# Side-chain replacements in a nanobody against YdfB

The target is the uncharacterized N-acetyltransferase YdfB from Bacillus subtilis.

Target sequence: MSVLQELTKKKYSSLKTMFDDKYCPTFVYSILDQTIPGAVYADDQTFPKSFFIGTESGIYFIAGDQGNRDFHDFIAGYYEEQVKSSKRFTLFSSSDTWDSVLKPILKDDLNQMRRAAFSYQPKSFKKTLQLPKGLVLKRIDEDIISHSTAFNSAYYEEYWNSVSQFASKGFGFAVLHGNHVVSECTSIFLGHNRAEMDIYTLEEYRGLGLAYCVANRFIAFCMENGIVPSWDCDICNNSSIALAAKLGFKTVTEYTIYYSG

Starting nanobody, numbered sequentially rather than by an antibody scheme: QVQLQESGGGLVQAGGSLRLSCTTSGLTLRIFNVSWFRQAPGEEREFVGAILRSSGYTDYADSVKGRFTISRDNAKNTFYLQMNSLKTEDTAVYYCAAMDPSPIGLQGGELYWGQGTQVTVSS

Co-folded model of the target and the binder:
Amino acid sequence: MSVLQELTKKKYSSLKTMFDDKYCPTFVYSILDQTIPGAVYADDQTFPKSFFIGTESGIYFIAGDQGNRDFHDFIAGYYEEQVKSSKRFTLFSSSDTWDSVLKPILKDDLNQMRRAAFSYQPKSFKKTLQLPKGLVLKRIDEDIISHSTAFNSAYYEEYWNSVSQFASKGFGFAVLHGNHVVSECTSIFLGHNRAEMDIYTLEEYRGLGLAYCVANRFIAFCMENGIVPSWDCDICNNSSIALAAKLGFKTVTEYTIYYSG
Amino acid sequence: QVQLQESGGGLVQAGGSLRLSCTTSGLTLRIFNVSWFRQAPGEEREFVGAILRSSGYTDYADSVKGRFTISRDNAKNTFYLQMNSLKTEDTAVYYCAAMDPSPIGLQGGELYWGQGTQVTVSS
Repeated sequence: MSVLQELTKKKYSSLKTMFDDKYCPTFVYSILDQTIPGAVYADDQTFPKSFFIGTESGIYFIAGDQGNRDFHDFIAGYYEEQVKSSKRFTLFSSSDTWDSVLKPILKDDLNQMRRAAFSYQPKSFKKTLQLPKGLVLKRIDEDIISHSTAFNSAYYEEYWNSVSQFASKGFGFAVLHGNHVVSECTSIFLGHNRAEMDIYTLEEYRGLGLAYCVANRFIAFCMENGIVPSWDCDICNNSSIALAAKLGFKTVTEYTIYYSG
Repeated sequence: QVQLQESGGGLVQAGGSLRLSCTTSGLTLRIFNVSWFRQAPGEEREFVGAILRSSGYTDYADSVKGRFTISRDNAKNTFYLQMNSLKTEDTAVYYCAAMDPSPIGLQGGELYWGQGTQVTVSS
């Protein structure tokens, strides 16, 4: 039988340093900071060696001892239950060494994506905010969310649990054409003083430098508030990689995620 | 390829009701969100409401809260906009839009639009 235990929330602060030597996604820190709801499961309350950490929206992280068979059985059962309930299952791991454990558990039913994590080079920052005529840059608030095609209330429900939680704890910036929201850069996750960026520009407004402008404003806000901006994307997303480089990001690691189609 | 098709528009008297449909193909309902927008002549497109992909959570613009309801039928790959207590101000072309996100966030995702269906509310 699986002996996984949900760790008490008072243990969360001590966990933040446990993953320093390995890749740790920003949403894990969002959970450990209690900025978003989630749970930490481990093989032991006192001396945990294996971890399964997740949001309520079906985004998970696995780390620690790769040889615990009861832990593997728990993950397999958890995955099967999520699929039966038509729930999202997106899985991050602390290193590629998990692949040999995960592939048999998850079978061939899950897709894979290779991603890059980037770090920002602060000396690269240019304080430049030039917009085409007729466009306005504003901080995202509830009114902007109510008018957004892309980053609407459903997005913030999924990643922040609610619009009000994002409005309280998060930040982001939008370019408007009239009342029409045309380009946005928001914090998909915030934790451990790191803000992970997510970005989208409406197709008919691409090629005008709007993504650069709104991302640059996001980075400026981070610098002004002592927050570390973070960028992750699919290694096949050439436009995202080019934008990250233009903004002053450099690749620091690559990793694989597994996700339900 | 992804396709969205609205239907159910037409002419209705103020105070009446209409039900719009958005039929999807090439998407799975559990991995995308569907939104409704409308655009009156000479005005910008405005958000009407949205339905969250796997949970069915819905949200609405203040101008339509309590009058409009979004629902879905997964077996038919169809989303609905039920419009009650219609006003002349609701006259517009109504569009459905579907966001096919990346596995995490929207970066690298795709936004698809239907062709629109006309709703005209007469006094």

All structures and binding effects here are computed predictions, and experiments might show something different.

## p.Ser102Asp

Nanobody Ser102, in CDR3, has no lasting contact with the target. What happens when it becomes a negatively charged aspartate?

Result: Predicted binding is stronger than for the starting design. Asp102 forms a salt bridge with target Arg115, although it also lies near the like charge of target Asp234. The attraction presumably outweighs the repulsion. This mutant becomes the reference, the design on which further replacements are made and judged.

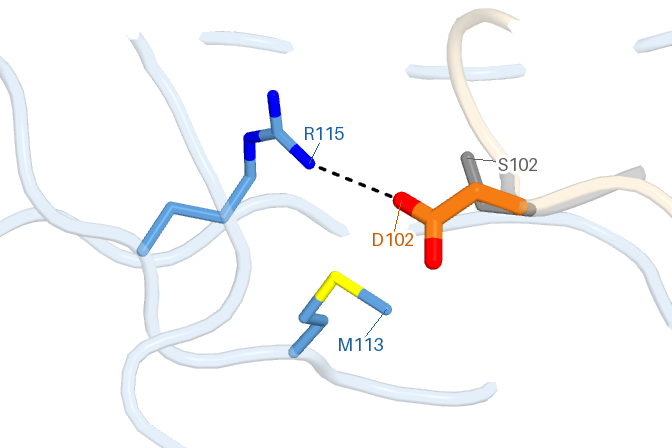
The p.Ser102Asp site, with the old side chain in gray, the new one in orange, and target Met113 and Arg115 in blue. These views use one predicted model apiece and draw its polar contacts as dashes; the description keeps to bonds found in a majority of the models.

## p.Asn33Phe

In CDR1, Asn33 hydrogen-bonds to target Asn152. How does an aromatic ring compare with that polar amide?

Result: The mutant is predicted to bind more tightly. Phe33 gives up the hydrogen bond and rests against Ala154 on a target helix. Contacts shift elsewhere too: nanobody Leu29 reaches target Lys87, while nanobody Ile104 leaves target Ile59. Covering the small, nonpolar alanine with a ring may be worth more than the lost bond. Phe33 joins Asp102 in the reference.

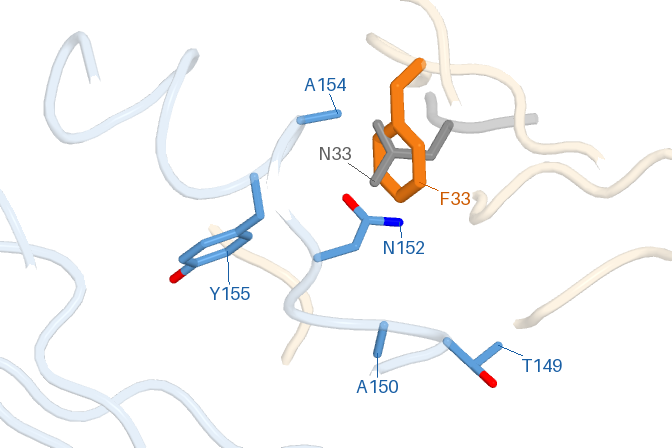
The p.Asn33Phe replacement beside target Ala150, Asn152 and Ala154.

## p.Gln107Glu

Glutamate has nearly the shape of glutamine but carries a charge. What does that difference mean at CDR3 position 107?

Result: Predicted binding is much weaker. The side chain of Gln107 touches target Ile199 and hydrogen-bonds to target Ser240 and the backbone of Asp232. Glu107 loses these contacts, though it keeps a backbone bond to target Asp198. It gains a salt bridge with target Arg115, a backbone bond to Asn237 and contact with Cys233.

A new salt bridge is therefore no guarantee of improvement. A likely cost is placing a negative charge near the target's acidic Asp198 and Asp232. The reference keeps Gln107.

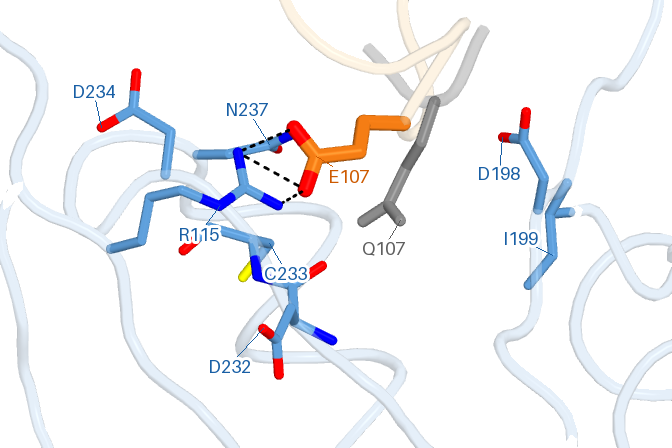
The p.Gln107Glu site among target Arg115, Asp198, Ile199, Asp232 and Asn237.

## p.Leu106Phe

Leu106 of CDR3 nestles against target Ala150, Phe151 and Tyr155. How does this patch respond to a larger hydrophobic residue?

Result: The replacement is predicted to diminish binding. Phe106 lies against a different set of target residues: Ile188, Phe189, Glu196, Asp198 and Asp232. The leucine's packing is gone, as is its backbone hydrogen bond to target Asp198. The rigid ring probably fits poorly where the branched chain sits, and so settles in more acidic surroundings. Leu106 stays.

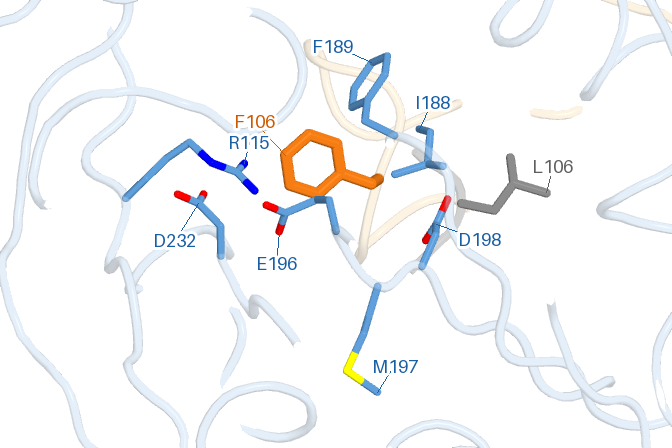
The p.Leu106Phe site, with the old nanobody overlaid on the new pose, near target Ile188, Phe189, Glu196, Asp198 and Asp232.

## p.Phe32Asp

Phe32 in CDR1 touches target Tyr155, Glu158 and Tyr159. What follows if a short acid takes its place?

Result: Predicted binding is sharply reduced. Asp32 loses both tyrosines and remains beside target Glu158, now bringing two negative charges together. Nanobody Leu106 also loses contact with target Ala150 and Phe151. Repulsion and reduced nonpolar burial plausibly both contribute, and the reference does not change.

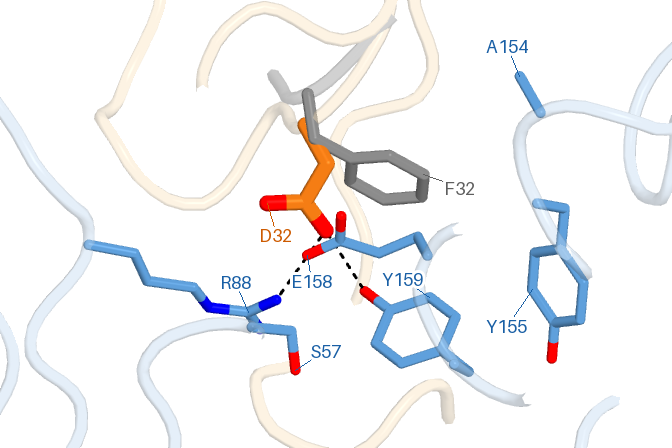
The p.Phe32Asp replacement facing target Tyr155, Glu158 and Tyr159.

## p.Tyr57Ile

In CDR2, Tyr57 lies against target Glu157. Does it matter whether this side chain is aromatic or aliphatic?

Result: The isoleucine mutant is predicted to bind far more weakly. Ile57 still touches target Glu157, and nanobody Gln107 even gains contact with target Trp231, so the contacts do not explain the loss. Tyrosine's broad ring or its hydroxyl may supply something that isoleucine cannot. Tyr57 is retained.

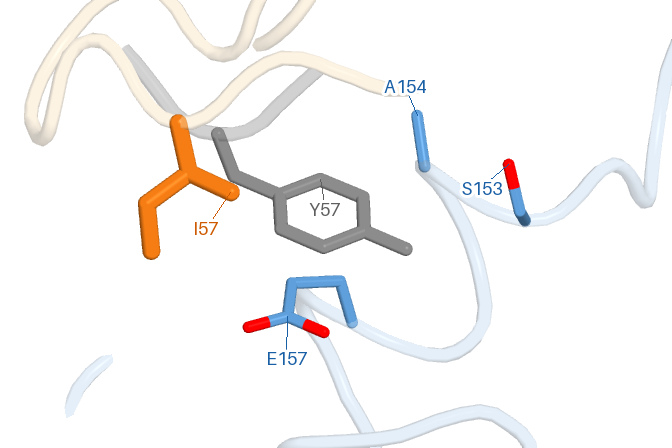
The p.Tyr57Ile site with target Ser153, Ala154 and Glu157.

## p.Phe32Leu

Leucine is smaller than phenylalanine and, unlike aspartate, uncharged. How does it fare at CDR1 position 32?

Result: This replacement is predicted to boost binding. Leu32 keeps contact with target Glu158 while letting go of Tyr155 and Tyr159. Next door, nanobody Phe33 gains target Ala150 and Asn152, and nanobody Ser54 forms a hydrogen bond to target Glu158. Nanobody Thr28 and Leu29 lose some contacts.

The smaller side chain may let its neighbors settle closer to the target. Since leucine also loses the tyrosines, aspartate's penalty more likely comes from its charge and polarity. Leu32 enters the reference alongside Phe33 and Asp102.

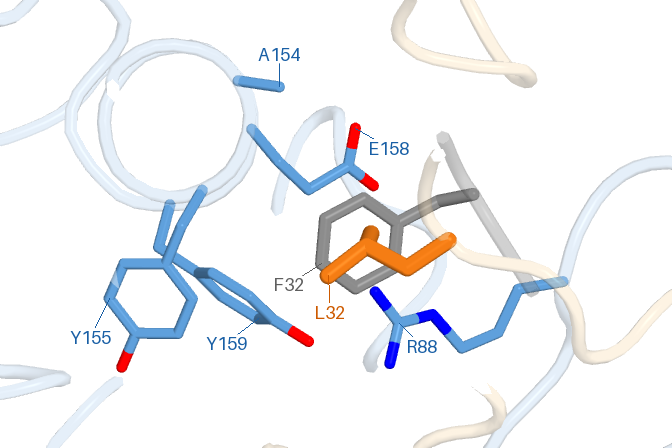
The p.Phe32Leu replacement near target Tyr155, Glu158 and Tyr159.

## p.Leu52Met

Leu52 of CDR2 meets Ala154, Glu157 and Glu158 on one target helix. What is the effect of an unbranched methionine of similar size?

Result: Methionine is predicted to destabilize the complex greatly. Met52 keeps target Ala154 and Glu158 but loses Glu157, and nanobody Tyr57 parts from target Ser153. These changes seem small for so large an effect. Leucine's branched shape may fit the helix better, and a flexible methionine generally costs more to hold in place. The reference keeps Leu52.

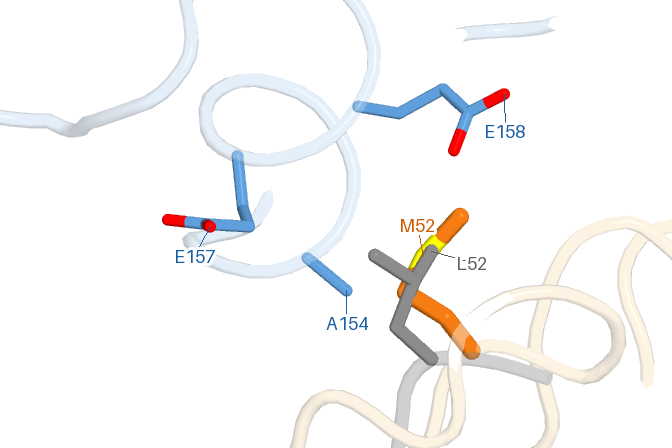
The p.Leu52Met site against target Ala154, Glu157 and Glu158.

## p.Gly105Asn

Gly105 in CDR3 only grazes target Tyr159, Ile188 and Asp198. What comes of giving it a side chain?

Result: Predicted binding is essentially unchanged. Asn105 makes firmer contact with target Asp198, and nanobody Ile104 reaches target Ile257, but nanobody Met99 loses target Tyr200. There appears to be room for asparagine, with gains and losses perhaps cancelling. Gly105 remains.

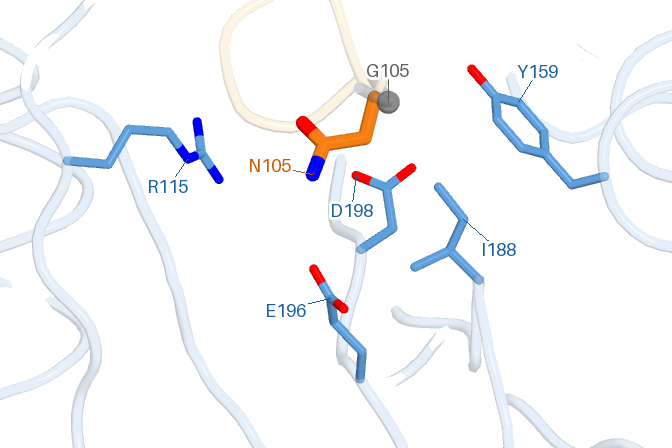
The p.Gly105Asn replacement among target Tyr159, Ile188 and Asp198.

## p.Gln107Val

In the current reference, Gln107 of CDR3 hydrogen-bonds to target Trp231 and Ser240. What happens with a short, nonpolar valine here?

Result: The mutant is predicted to bind about as tightly as the reference. Val107 loses both bonds but preserves the backbone bond to target Asp198 and the contact with Ile199. Elsewhere, nanobody Asp102 trades its salt bridge with target Arg115 for a backbone hydrogen bond.

The glutamine's side-chain bonds thus seem dispensable, which supports charge as the reason for glutamate's penalty. Valine offers no clear gain, so Gln107 stays.

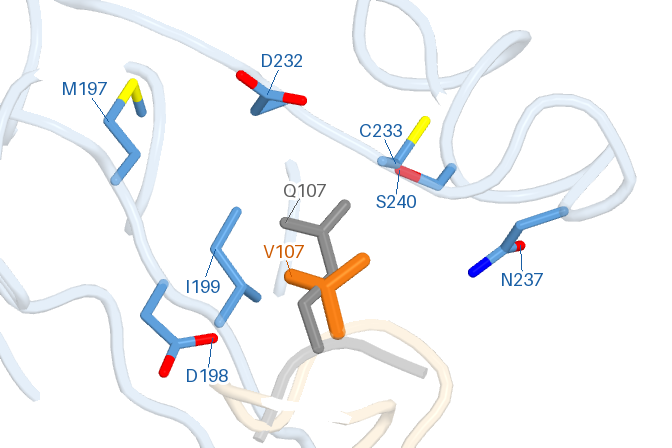
The p.Gln107Val site with target Asp198, Ile199 and Ser240.

## p.Phe33Val

Phe33 of CDR1 now spans target Ala150, Asn152 and Ala154. How does a more compact hydrophobic side chain compare?

Result: With valine, predicted binding is far weaker. Val33 reaches only Ala154 of the three. Nanobody Ser54 also loses its hydrogen bond to target Glu158, and nanobody Tyr57 its contact with target Ser153. Hydrophobicity alone appears insufficient, and the ring's reach may also help seat CDR2. Phe33 is kept.

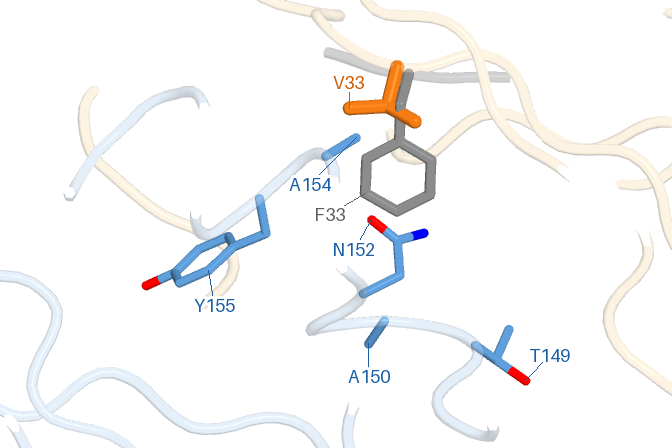
The p.Phe33Val replacement beside target Ala150, Asn152 and Ala154.

## p.Ser35Leu

Ser35, at the end of CDR1, makes only glancing contact with target Asn152. What does a bulkier leucine do?

Result: Predicted binding stays about the same. Leu35 touches target Thr149, while nanobody Met99 loses contact with neighboring target Ala150. One contact on this target loop may simply substitute for another. The replacement is not carried forward.

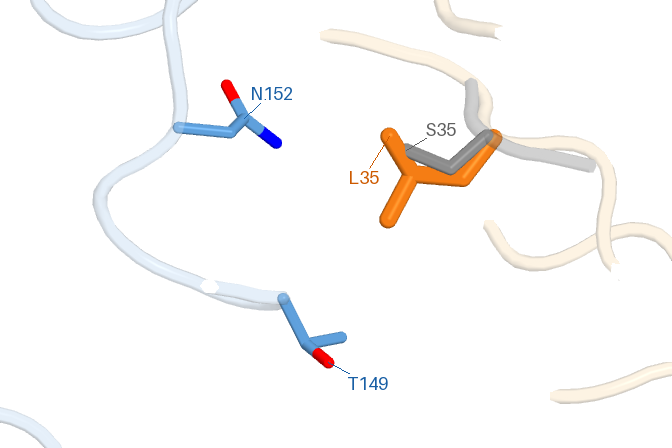
The p.Ser35Leu site next to target Thr149 and Asn152.

## p.Phe33Trp

Tryptophan has a larger ring system than phenylalanine and can donate a hydrogen bond. What does it do at CDR1 position 33?

Result: Predicted binding is reduced. Trp33 keeps the phenylalanine's partners, adds target Thr149 and hydrogen-bonds to target Asn152. However, nanobody Tyr57 and Met99 lose target Ser153 and Tyr200, respectively, and nanobody Ile104 loses its backbone bond to target Arg88. The extra bulk may buy local contacts at the expense of the wider fit. The reference retains Phe33.

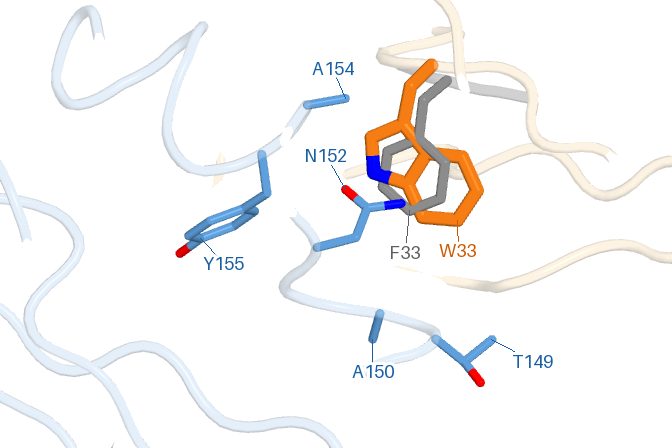
The p.Phe33Trp replacement with target Thr149, Ala150, Asn152 and Ala154.

## p.Arg53Thr

Arg53 in CDR2 hydrogen-bonds to the backbone of target Ser86. What changes when a short, neutral threonine replaces it?

Result: Predicted binding is practically unaltered. Thr53 has no persistent target contact, which suggests that the arginine's bond contributes little. Tethering a long, flexible side chain can cost about as much as one hydrogen bond returns. Arg53 stays in place.

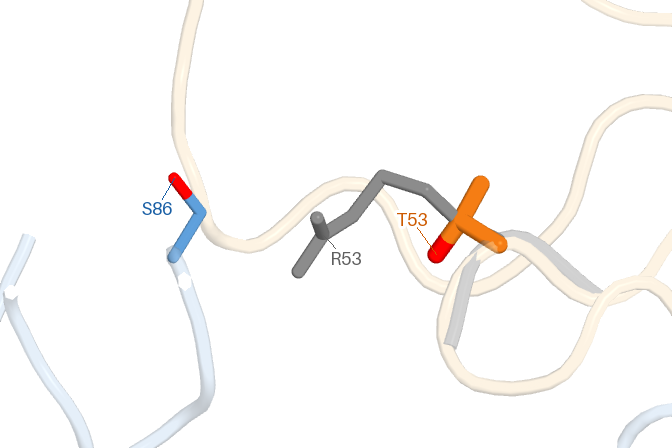
The p.Arg53Thr site and target Ser86.

## The resulting design and what YdfB favors

The best design overall combines p.Phe32Leu, p.Asn33Phe and p.Ser102Asp, and is predicted to bind far more tightly than the starting nanobody.

Final sequence: QVQLQESGGGLVQAGGSLRLSCTTSGLTLRILFVSWFRQAPGEEREFVGAILRSSGYTDYADSVKGRFTISRDNAKNTFYLQMNSLKTEDTAVYYCAAMDPDPIGLQGGELYWGQGTQVTVSS

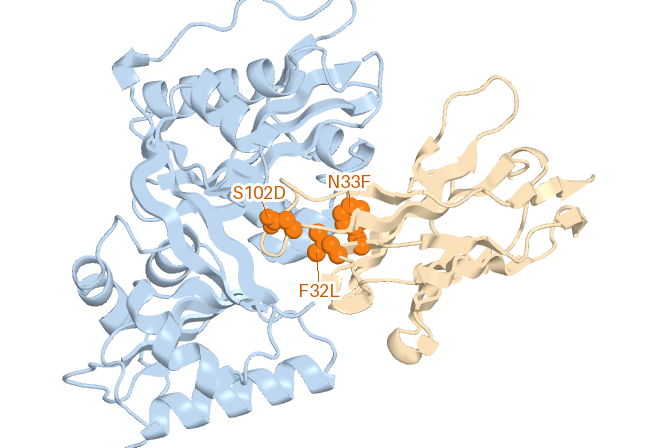
The whole final complex, with the target in pale blue, the nanobody in pale orange, and the changed side chains Leu32, Phe33 and Asp102 as orange spheres.

Along the target loop and helix from Thr149 to Tyr159, the predictions favor hydrophobic and aromatic side chains of closely matched shape. Nanobody position 33 does best with phenylalanine, ahead of asparagine, valine and tryptophan, and position 32 with leucine. In CDR2, leucine at 52 and tyrosine at 57 are strongly preferred to the one alternative tried at each.

In CDR3, the predictions favor aspartate at 102, near target Arg115, and leucine at 106, against target Ala150, Phe151 and Tyr155. Position 107 accepts either glutamine or valine, both neutral. Nanobody Pro103 and Ile104 add packing and backbone hydrogen bonds in the model, though neither is tested by replacement. The changes tried at nanobody positions 35, 53 and 105 make little difference.

The predictions disfavor acids at nanobody positions 32 and 107, where the target is already acidic, as well as extra bulk at 106 and anything as small as valine or as large as tryptophan at 33.